# Substitutions in a nanobody against a YgjP-like metallopeptidase domain

The target is the YgjP-like metallopeptidase domain-containing protein from *Candidatus* Nitrosarchaeum limnium.

Target sequence: MPYLGKNYDLKIMLSDYQNSILFTNNEFQVTVTRKKPSKKAIEEIYQNWLLESARKLFQNKTKKLAKKLSISQPKIIIKNLKNKWGSITANNIVTLNQNLAKAPSDVIDYVILHELCHVKIKEHDHHFWNYVKKFMPNYHDKVRWLELHSKQIV

Starting nanobody, numbered sequentially along the chain: EVQLVESGGGLVQAGGFLRLSCELRGSFFDYFAMAWFRQAPGKEREFVAGMTASGKSKEFVKGRFTISRDNAKSTVYLQMSSLKPEDTAIYFCARQSPLGYGWSPESFDYWGRGTQVTVSS

Folding the sequences together gives this model.
């Protein structure tokens, strides 16, 4: 199960009471009420955990990066987007793909930084990329990572 | 302003060849995946071929259509061979959004006006 750029083992346990999931000891511990849970059931439990983890993670990162850019923290929406890692509206509402939580921490920082830079510069021209480079000089490595690994984490 | 300018379309007999070109103007080219889509009358726009910024290609019409790019000219090409009447369509060049992925139209932020390809039987 991928999280923060690493792939972790899955341990399945039984319970009479409820399904649950815990990320601890560098593994996902999934408790299920059925002896032979389907792959889809396990995937749903993991995806719900990933969404809740992404909410906490992305809000925290956005707060820190907005401070670095000296801008007000925008509203963040987290979804399972199709075909995009993030987007921003004309009213500076940022939407981030929940599957981005599977990427390394510094790649997540790049995507958030990218969207926050649009608060100042709307077009993807040379001014925009110079602005991104000011805060993340190695951003090209993060673009490269997303290009190479998008199939694996969507 | 960002513009995509297609050229190279036209009328060709079945079995013929065409090379489409698309120049990206007003934007940095080297960081972007580029793609060709086509739309026949009354049909949905469909993926034809794409090339990542790193030069990896995907072609829906294997063996007949080949995508390539020339970063020095900010240009992507579609080499079309063994053309069939069912290839008749408007061919659109598109640039993928910096945070887009996959080859669905929704991941592309700029589109050319298109160039007509007509294949006569």
């Amino acid at each position: 199960m991928p999280y923060l750029g690493k792939n972790y083992d899955l341990k399945i346990m039984l319970s009479d009471y409820q399904n649950s999931i815990l990320f601890t000891n560098n593994e996902f511990q999934v408790t299920v009420t059925r002896k032979k849970p389907s792959k889809k059931a396990i995937e749903e439990i993991y995806q719900n955990w990933l969404l809740e983890s992404a909410r906490k993670l992305f809000q925290n990162k956005t707060k820190k990066l907005a401070k670095k850019l000296s801008i007000s923290q925008p509203k963040i929406i987290i979804k399972n987007l199709k075909n995009k890692w993030g987007s921003i509206t004309a009213n500076n509402i940022v939407t981030l793909n929940q599957n981005l939580a599977k990427a390394p921490s510094d790649v997540i920082d790049y995507v958030i930084l990218h969207e926050l830079c649009h608060v100042k510069i709307k077009e993807h021209d040379h001014h925009f990329w110079n602005y991104v480079k000011k805060f993340m000089p190695n951003y090209h490595d993060k673009v490269r990572w997303l290009e190479l690994h998008s199939k694996q984490i969507v | 302003e960002v513009q995509l300018v297609e050229s190279g379309g036209g009328l060709v007999q079945a079995g013929g060849f065409l090379r489409l070109s698309c120049e990206l103007r007003g934007s940095f080219f080297d960081y972007f995946a580029m793609a060709w889509f086509r739309q026949a009358p009354g049909k949905e726009r469909e993926f034809v071929a794409g090339m990542t910024a790193s030069g990896k290609s995907k072609e829906f019409v294997k063996g007949r259509f080949t995508i390539s790019r020339d970063n020095a000219k900010s240009t992507v090409y579609l080499q079309m061979s063994s053309l069939k009447p069912e290839d008749t369509a408007i061919y659109f060049c598109a640039r993928q959004s910096p945070l887009g992925y996959g080859w669905s139209p929704e991941s592309f932020d700029y589109w050319g006006r298109g160039t007509q390809v007509t294949v006569s039987s």

Every structure and binding effect described here is a computer prediction, not a measurement.

## Round 1: Y31L

Predicted affinity rises with Y31L, in the nanobody's CDR1 loop. The original tyrosine rests against target H140, a helix residue, and leucine does the same. A smaller hydrophobic side chain appears sufficient here, although the unchanged contact does not explain the gain. This variant becomes the reference, the design on which further substitutions are made and judged.

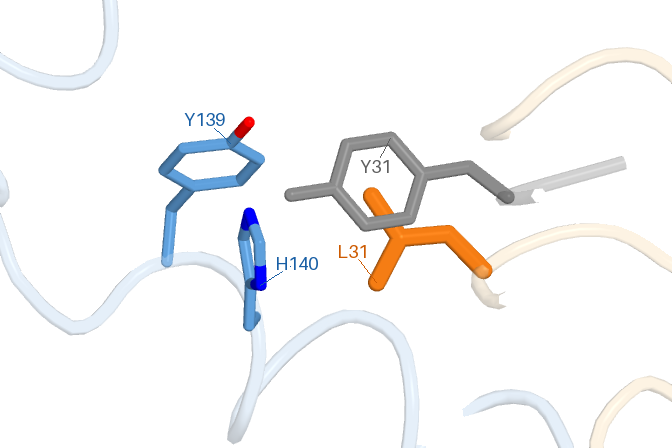
Y31L beside target Y139 and H140, with the old side chain in gray, the new one in orange and target residues in blue. In every panel, a dashed line is a polar contact in that particular model; the text follows the consensus of the predictions, so the two can differ.

## Round 2: Y101R

Y101R, in CDR3, is predicted to weaken binding greatly. In the reference, the tyrosine lies against target N83, K84, W85, S150 and V154. It also hydrogen-bonds to target N97 and the backbone of L81, while its own backbone pairs with that of N83.

With arginine, the nanobody has no reliably modelled position on the target. A flexible, charged chain is probably a poor replacement for the flat ring. The reference keeps Y101.

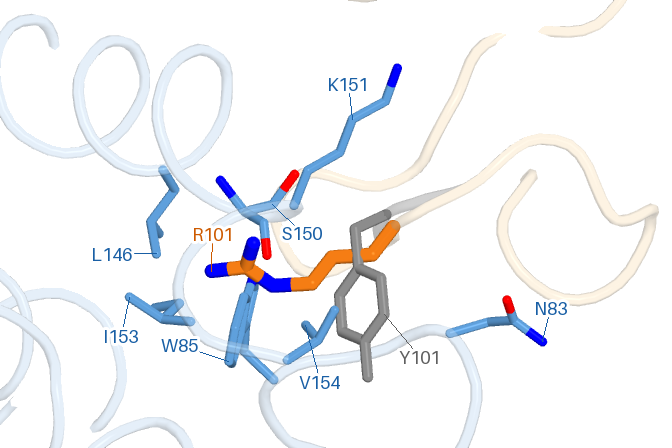
Y101R overlaid on the reference pose, with target residues including N83, W85, S150 and V154.

## Round 3: P98V

With P98V in CDR3, predicted affinity falls sharply. Valine touches the same target residues as proline: H114, H124 and W129. The differences lie elsewhere. Binder F32 loses contact with target W129, which binder L31 now touches, and binder Y110 loses its hydrogen bond to target E123.

Proline restricts the backbone, so it may hold CDR3 in a shape that supports these other contacts. P98 stays.

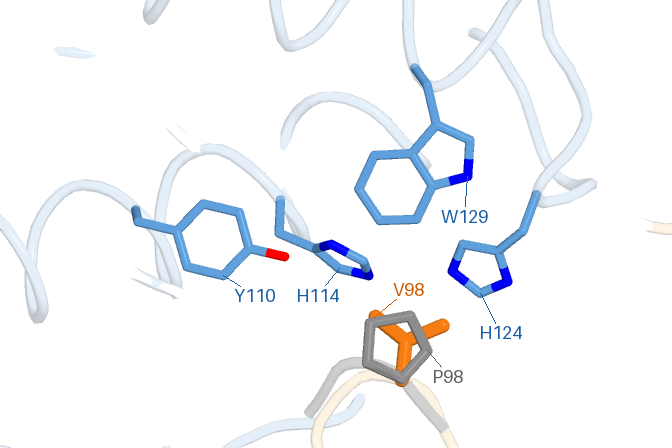
P98V among target Y110, H114, H124 and W129.

## Round 4: L99A

The CDR3 substitution L99A is predicted to be strongly deleterious. Leucine nestles among target G86, Y110, V111, H114 and E115, and forms a backbone-to-backbone hydrogen bond with target W85. Alanine could make that bond in principle, yet the variant yields no dependable complex. The likely reason is that a methyl group cannot fill the space leucine occupies. The reference retains L99.

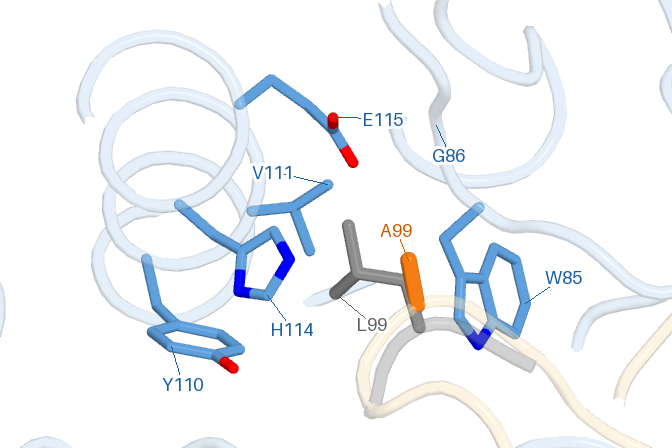
L99A with target W85, G86, Y110, V111, H114 and E115.

## Round 5: S54N and G102R

Together, S54N in CDR2 and G102R in CDR3 underperform the reference in silico. Binder S54 hydrogen-bonds to target E147 through both backbone and side chain, whereas asparagine only grazes target R144, E147 and L148.

Binder G102 hardly reaches target N83, while arginine leans on it and hydrogen-bonds to the backbone of target K82. Binder Y101 also gains contacts with K82, and binder L31 with target Y139, though binder S107 leaves N83. Losing the bonds to E147 may outweigh these additions, but the substitutions cannot be judged separately. Neither is kept.

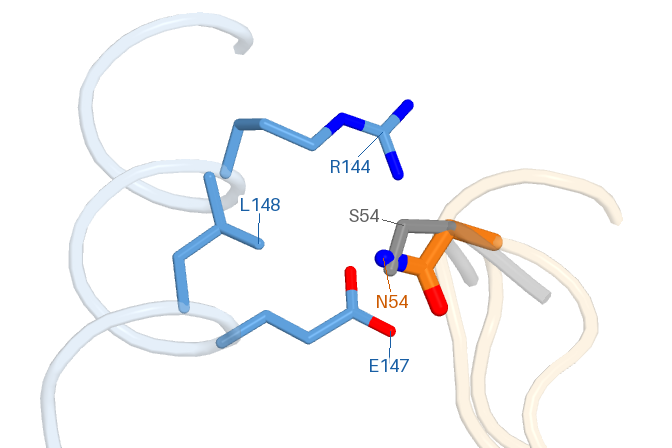
S54N near target R144, E147 and L148.

## Round 6: Y101E

Predicted affinity is far lower with Y101E. Where tyrosine fits along the target loop from L81 to W85, glutamate gives no trustworthy bound arrangement. Since both charges have now fared badly, the problem is probably the loss of the ring, or the cost of burying any charge here. The reference is unchanged.

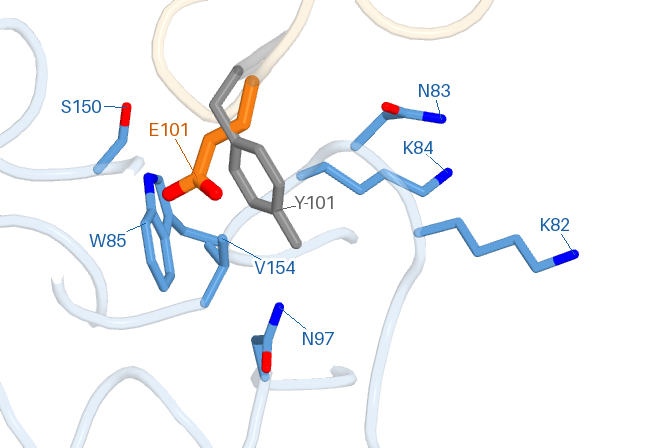
Y101E superimposed on the reference pose, with target K82 through W85, N97, S150 and V154.

## Round 7: S104D

S104D, in CDR3, is predicted to be neutral. Serine only brushes target N83. Aspartate sits against that residue, hydrogen-bonds to it and forms a salt bridge with target K82. Polar groups must give up interactions with water to pair with each other, which may cancel the benefit of the new bonds. S104 remains.

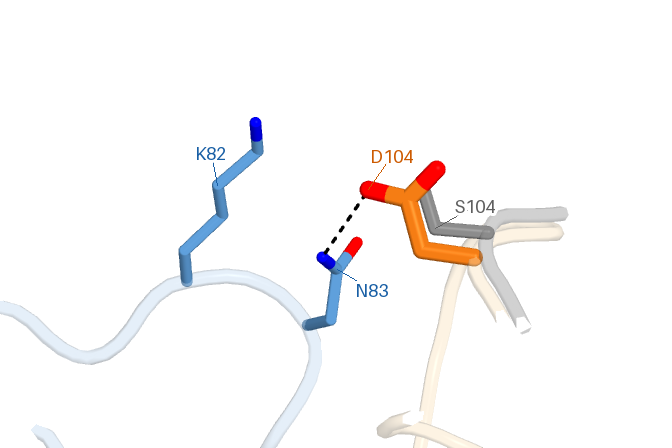
S104D next to target K82 and N83.

## Round 8: Y101F

Y101F is predicted to strengthen binding. Removing the hydroxyl eliminates the hydrogen bonds to target N97 and the L81 backbone. Contact with target S150 also goes, as does the backbone hydrogen bond from binder A53 to target E147.

The ring still lies against target N83, K84, W85 and V154 and now reaches K82, and the backbone pairing with N83 survives. This suggests that the ring is the valuable part, and that the hydroxyl's bonds do not repay the cost of taking it out of water. F101 joins L31 in the reference.

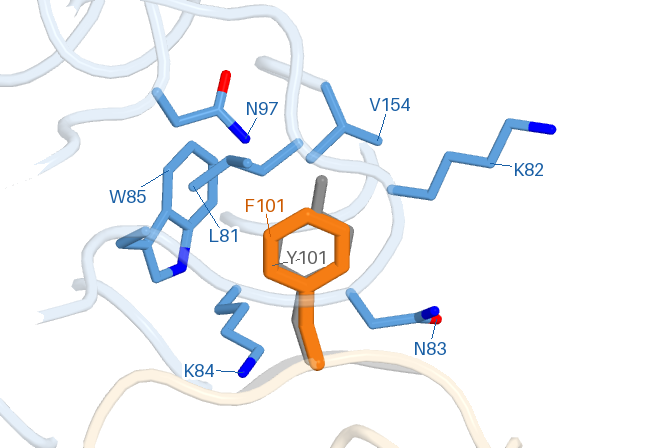
Y101F with target L81 through W85, N97 and V154.

## Round 9: S104H

S104H leaves predicted affinity about where it was. In the updated reference, serine hydrogen-bonds to target N83, and histidine replaces that bond with packing against the same residue. The exchange appears roughly even, and the reference keeps serine.

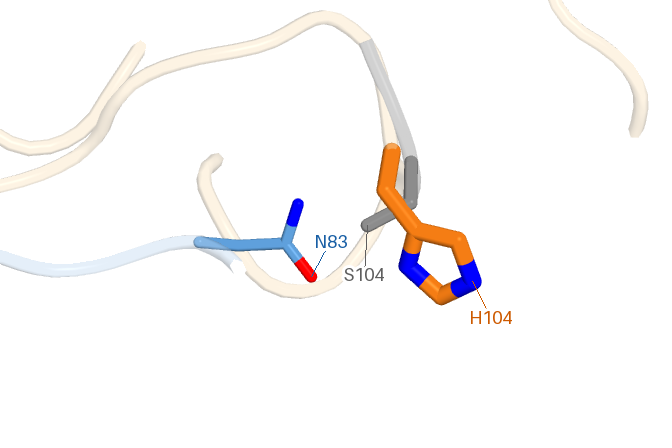
S104H beside target N83.

## Round 10: F101T and S104L

Combining F101T with S104L lowers predicted affinity steeply. No convincing complex emerges, so there are no new contacts to compare with the old. Threonine is probably too small to cover the target surface from K82 to W85 as phenylalanine does, and leucine's side chain cannot hydrogen-bond to target N83. Earlier rounds make F101T the likelier cause, though this pair does not isolate it. Both are dropped.

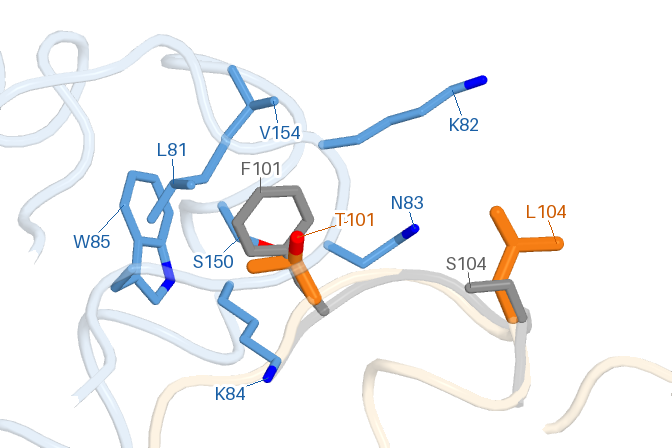
F101T and S104L with target L81 through W85, S150 and V154.

## Round 11: D30F

In CDR1, D30F performs on a par with the reference in silico. Aspartate has no consistent contact with the target, while phenylalanine settles against target H140. Binder L31 also picks up target Y139, and binder A53 regains its backbone hydrogen bond to target E147. The contacts do not explain why these additions bring no gain. D30 stays.

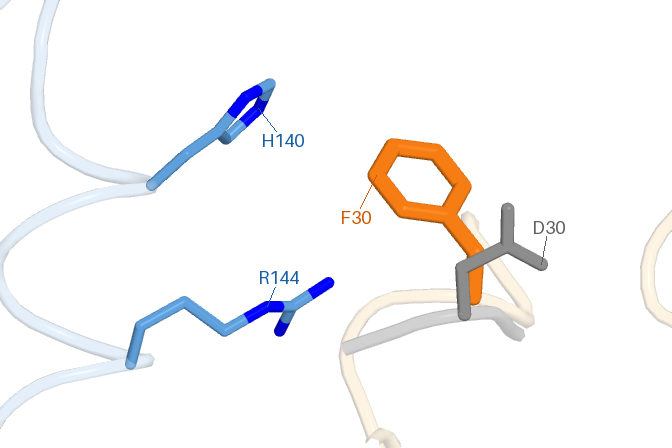
D30F near target H140 and R144.

## Round 12: S27N

Predicted affinity is essentially unchanged by S27N, also in CDR1. Serine hydrogen-bonds to the backbone of target H124, whereas asparagine merely skims target H126. Binder D109 and Y110 lose their hydrogen bonds to H124 too, and binder V2 parts from target D125. These particular contacts therefore seem to contribute little overall. The substitution is not carried forward.

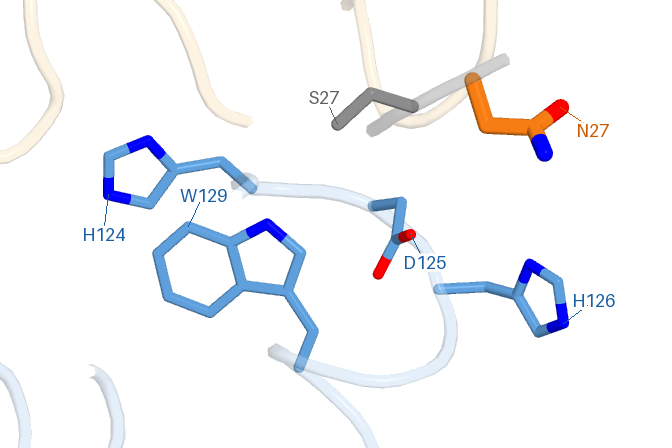
S27N with target H124, D125, H126 and W129.

## Round 13: A53G and Y110R

The pairing of A53G in CDR2 with Y110R in CDR3 is predicted to be beneficial. Alanine makes only glancing contact with target R144 and E147, and glycine just brushes E147. Binder Y110 hydrogen-bonds to target E123 and the backbone of H124, and rests against H124. Arginine trades all this for a salt bridge with E123.

Elsewhere, binder V2, S107 and D109 lose contacts with target D125, N83 and H124, respectively. A positive charge beside an acidic target loop is a plausible source of the gain, but glycine's backbone freedom could also help, and neither is tested alone. Both enter the reference.

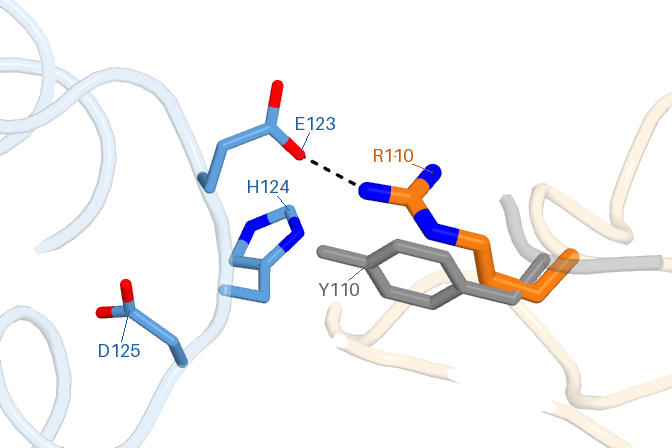
Binder Y110R beside target E123, H124 and D125.

## Round 14: S54D

Predicted affinity falls with S54D. Serine's hydrogen bonds to target E147 give way to a negative charge close to that glutamate. Binder T52 also loses its hydrogen bond to E147, although binder S107 regains contact with target N83.

Charge repulsion probably contributes. Uncharged asparagine also lost the E147 bonds in round 5, which hints that serine's small hydroxyl is a particularly good fit. S54 is retained.

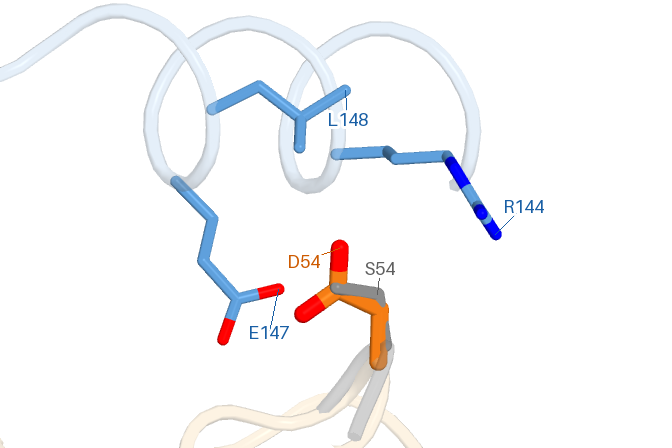
S54D with target R144, E147 and L148.

## Round 15: S104H

Tried on the reference that now carries G53 and R110, S104H is again predicted to be neutral. Histidine once more swaps serine's hydrogen bond to target N83 for packing, and binder S107 also comes to rest on N83. The two ways of meeting this residue still look equivalent, and serine stays.

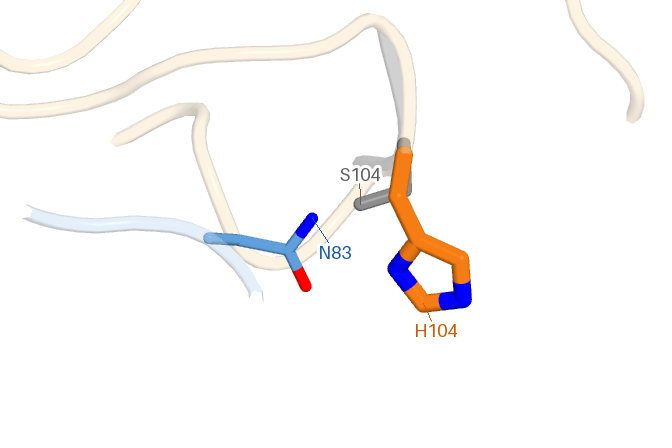
S104H and target N83.

## The resulting design: Y31L, A53G, Y101F and Y110R

The best design is the reference established in round 13, which far outperforms the starting nanobody in silico and has a confidently modelled interface.

Final sequence: EVQLVESGGGLVQAGGFLRLSCELRGSFFDLFAMAWFRQAPGKEREFVAGMTGSGKSKEFVKGRFTISRDNAKSTVYLQMSSLKPEDTAIYFCARQSPLGFGWSPESFDRWGRGTQVTVSS

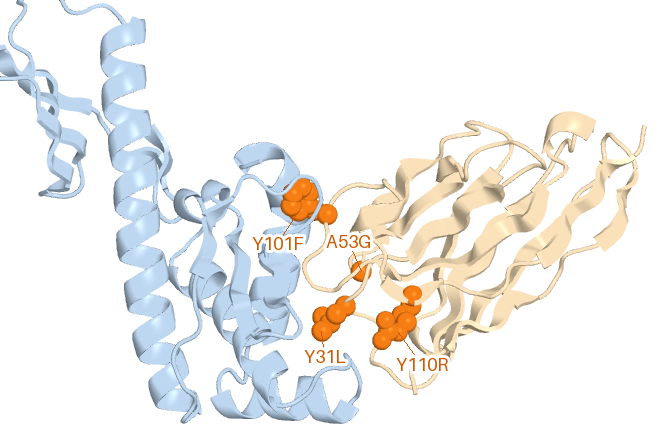
The whole final complex, with the target in pale blue, the nanobody in pale orange and the side chains that differ from the start as orange spheres.

## What this target wants from a binder

The predictions favor a hydrophobic core supplied by CDR3. That means proline at binder position 98 against target H114, H124 and W129, leucine at 99 between target G86 and the helix bearing V111 and H114, and an aromatic ring at 101 along target K82 to W85. Phenylalanine is preferred there over tyrosine.

Around that core, they favor partners for the target's acidic residues. The hydroxyls of binder T52 and S54 bond to target E147, and binder R110, favored in combination with G53, pairs with target E123. CDR1 adds hydrophobic cover, with binder L31 on target Y139 and H140, and binder F28 and F32 on target W129.

The predictions argue against shrinking binder L99, exchanging P98 for valine, putting a charge at 101 or placing an acid at 54. Binder positions 27, 30 and 104 tolerate the single substitutions tried without rewarding them, so an extra modelled contact is not, by itself, a reason to expect higher affinity.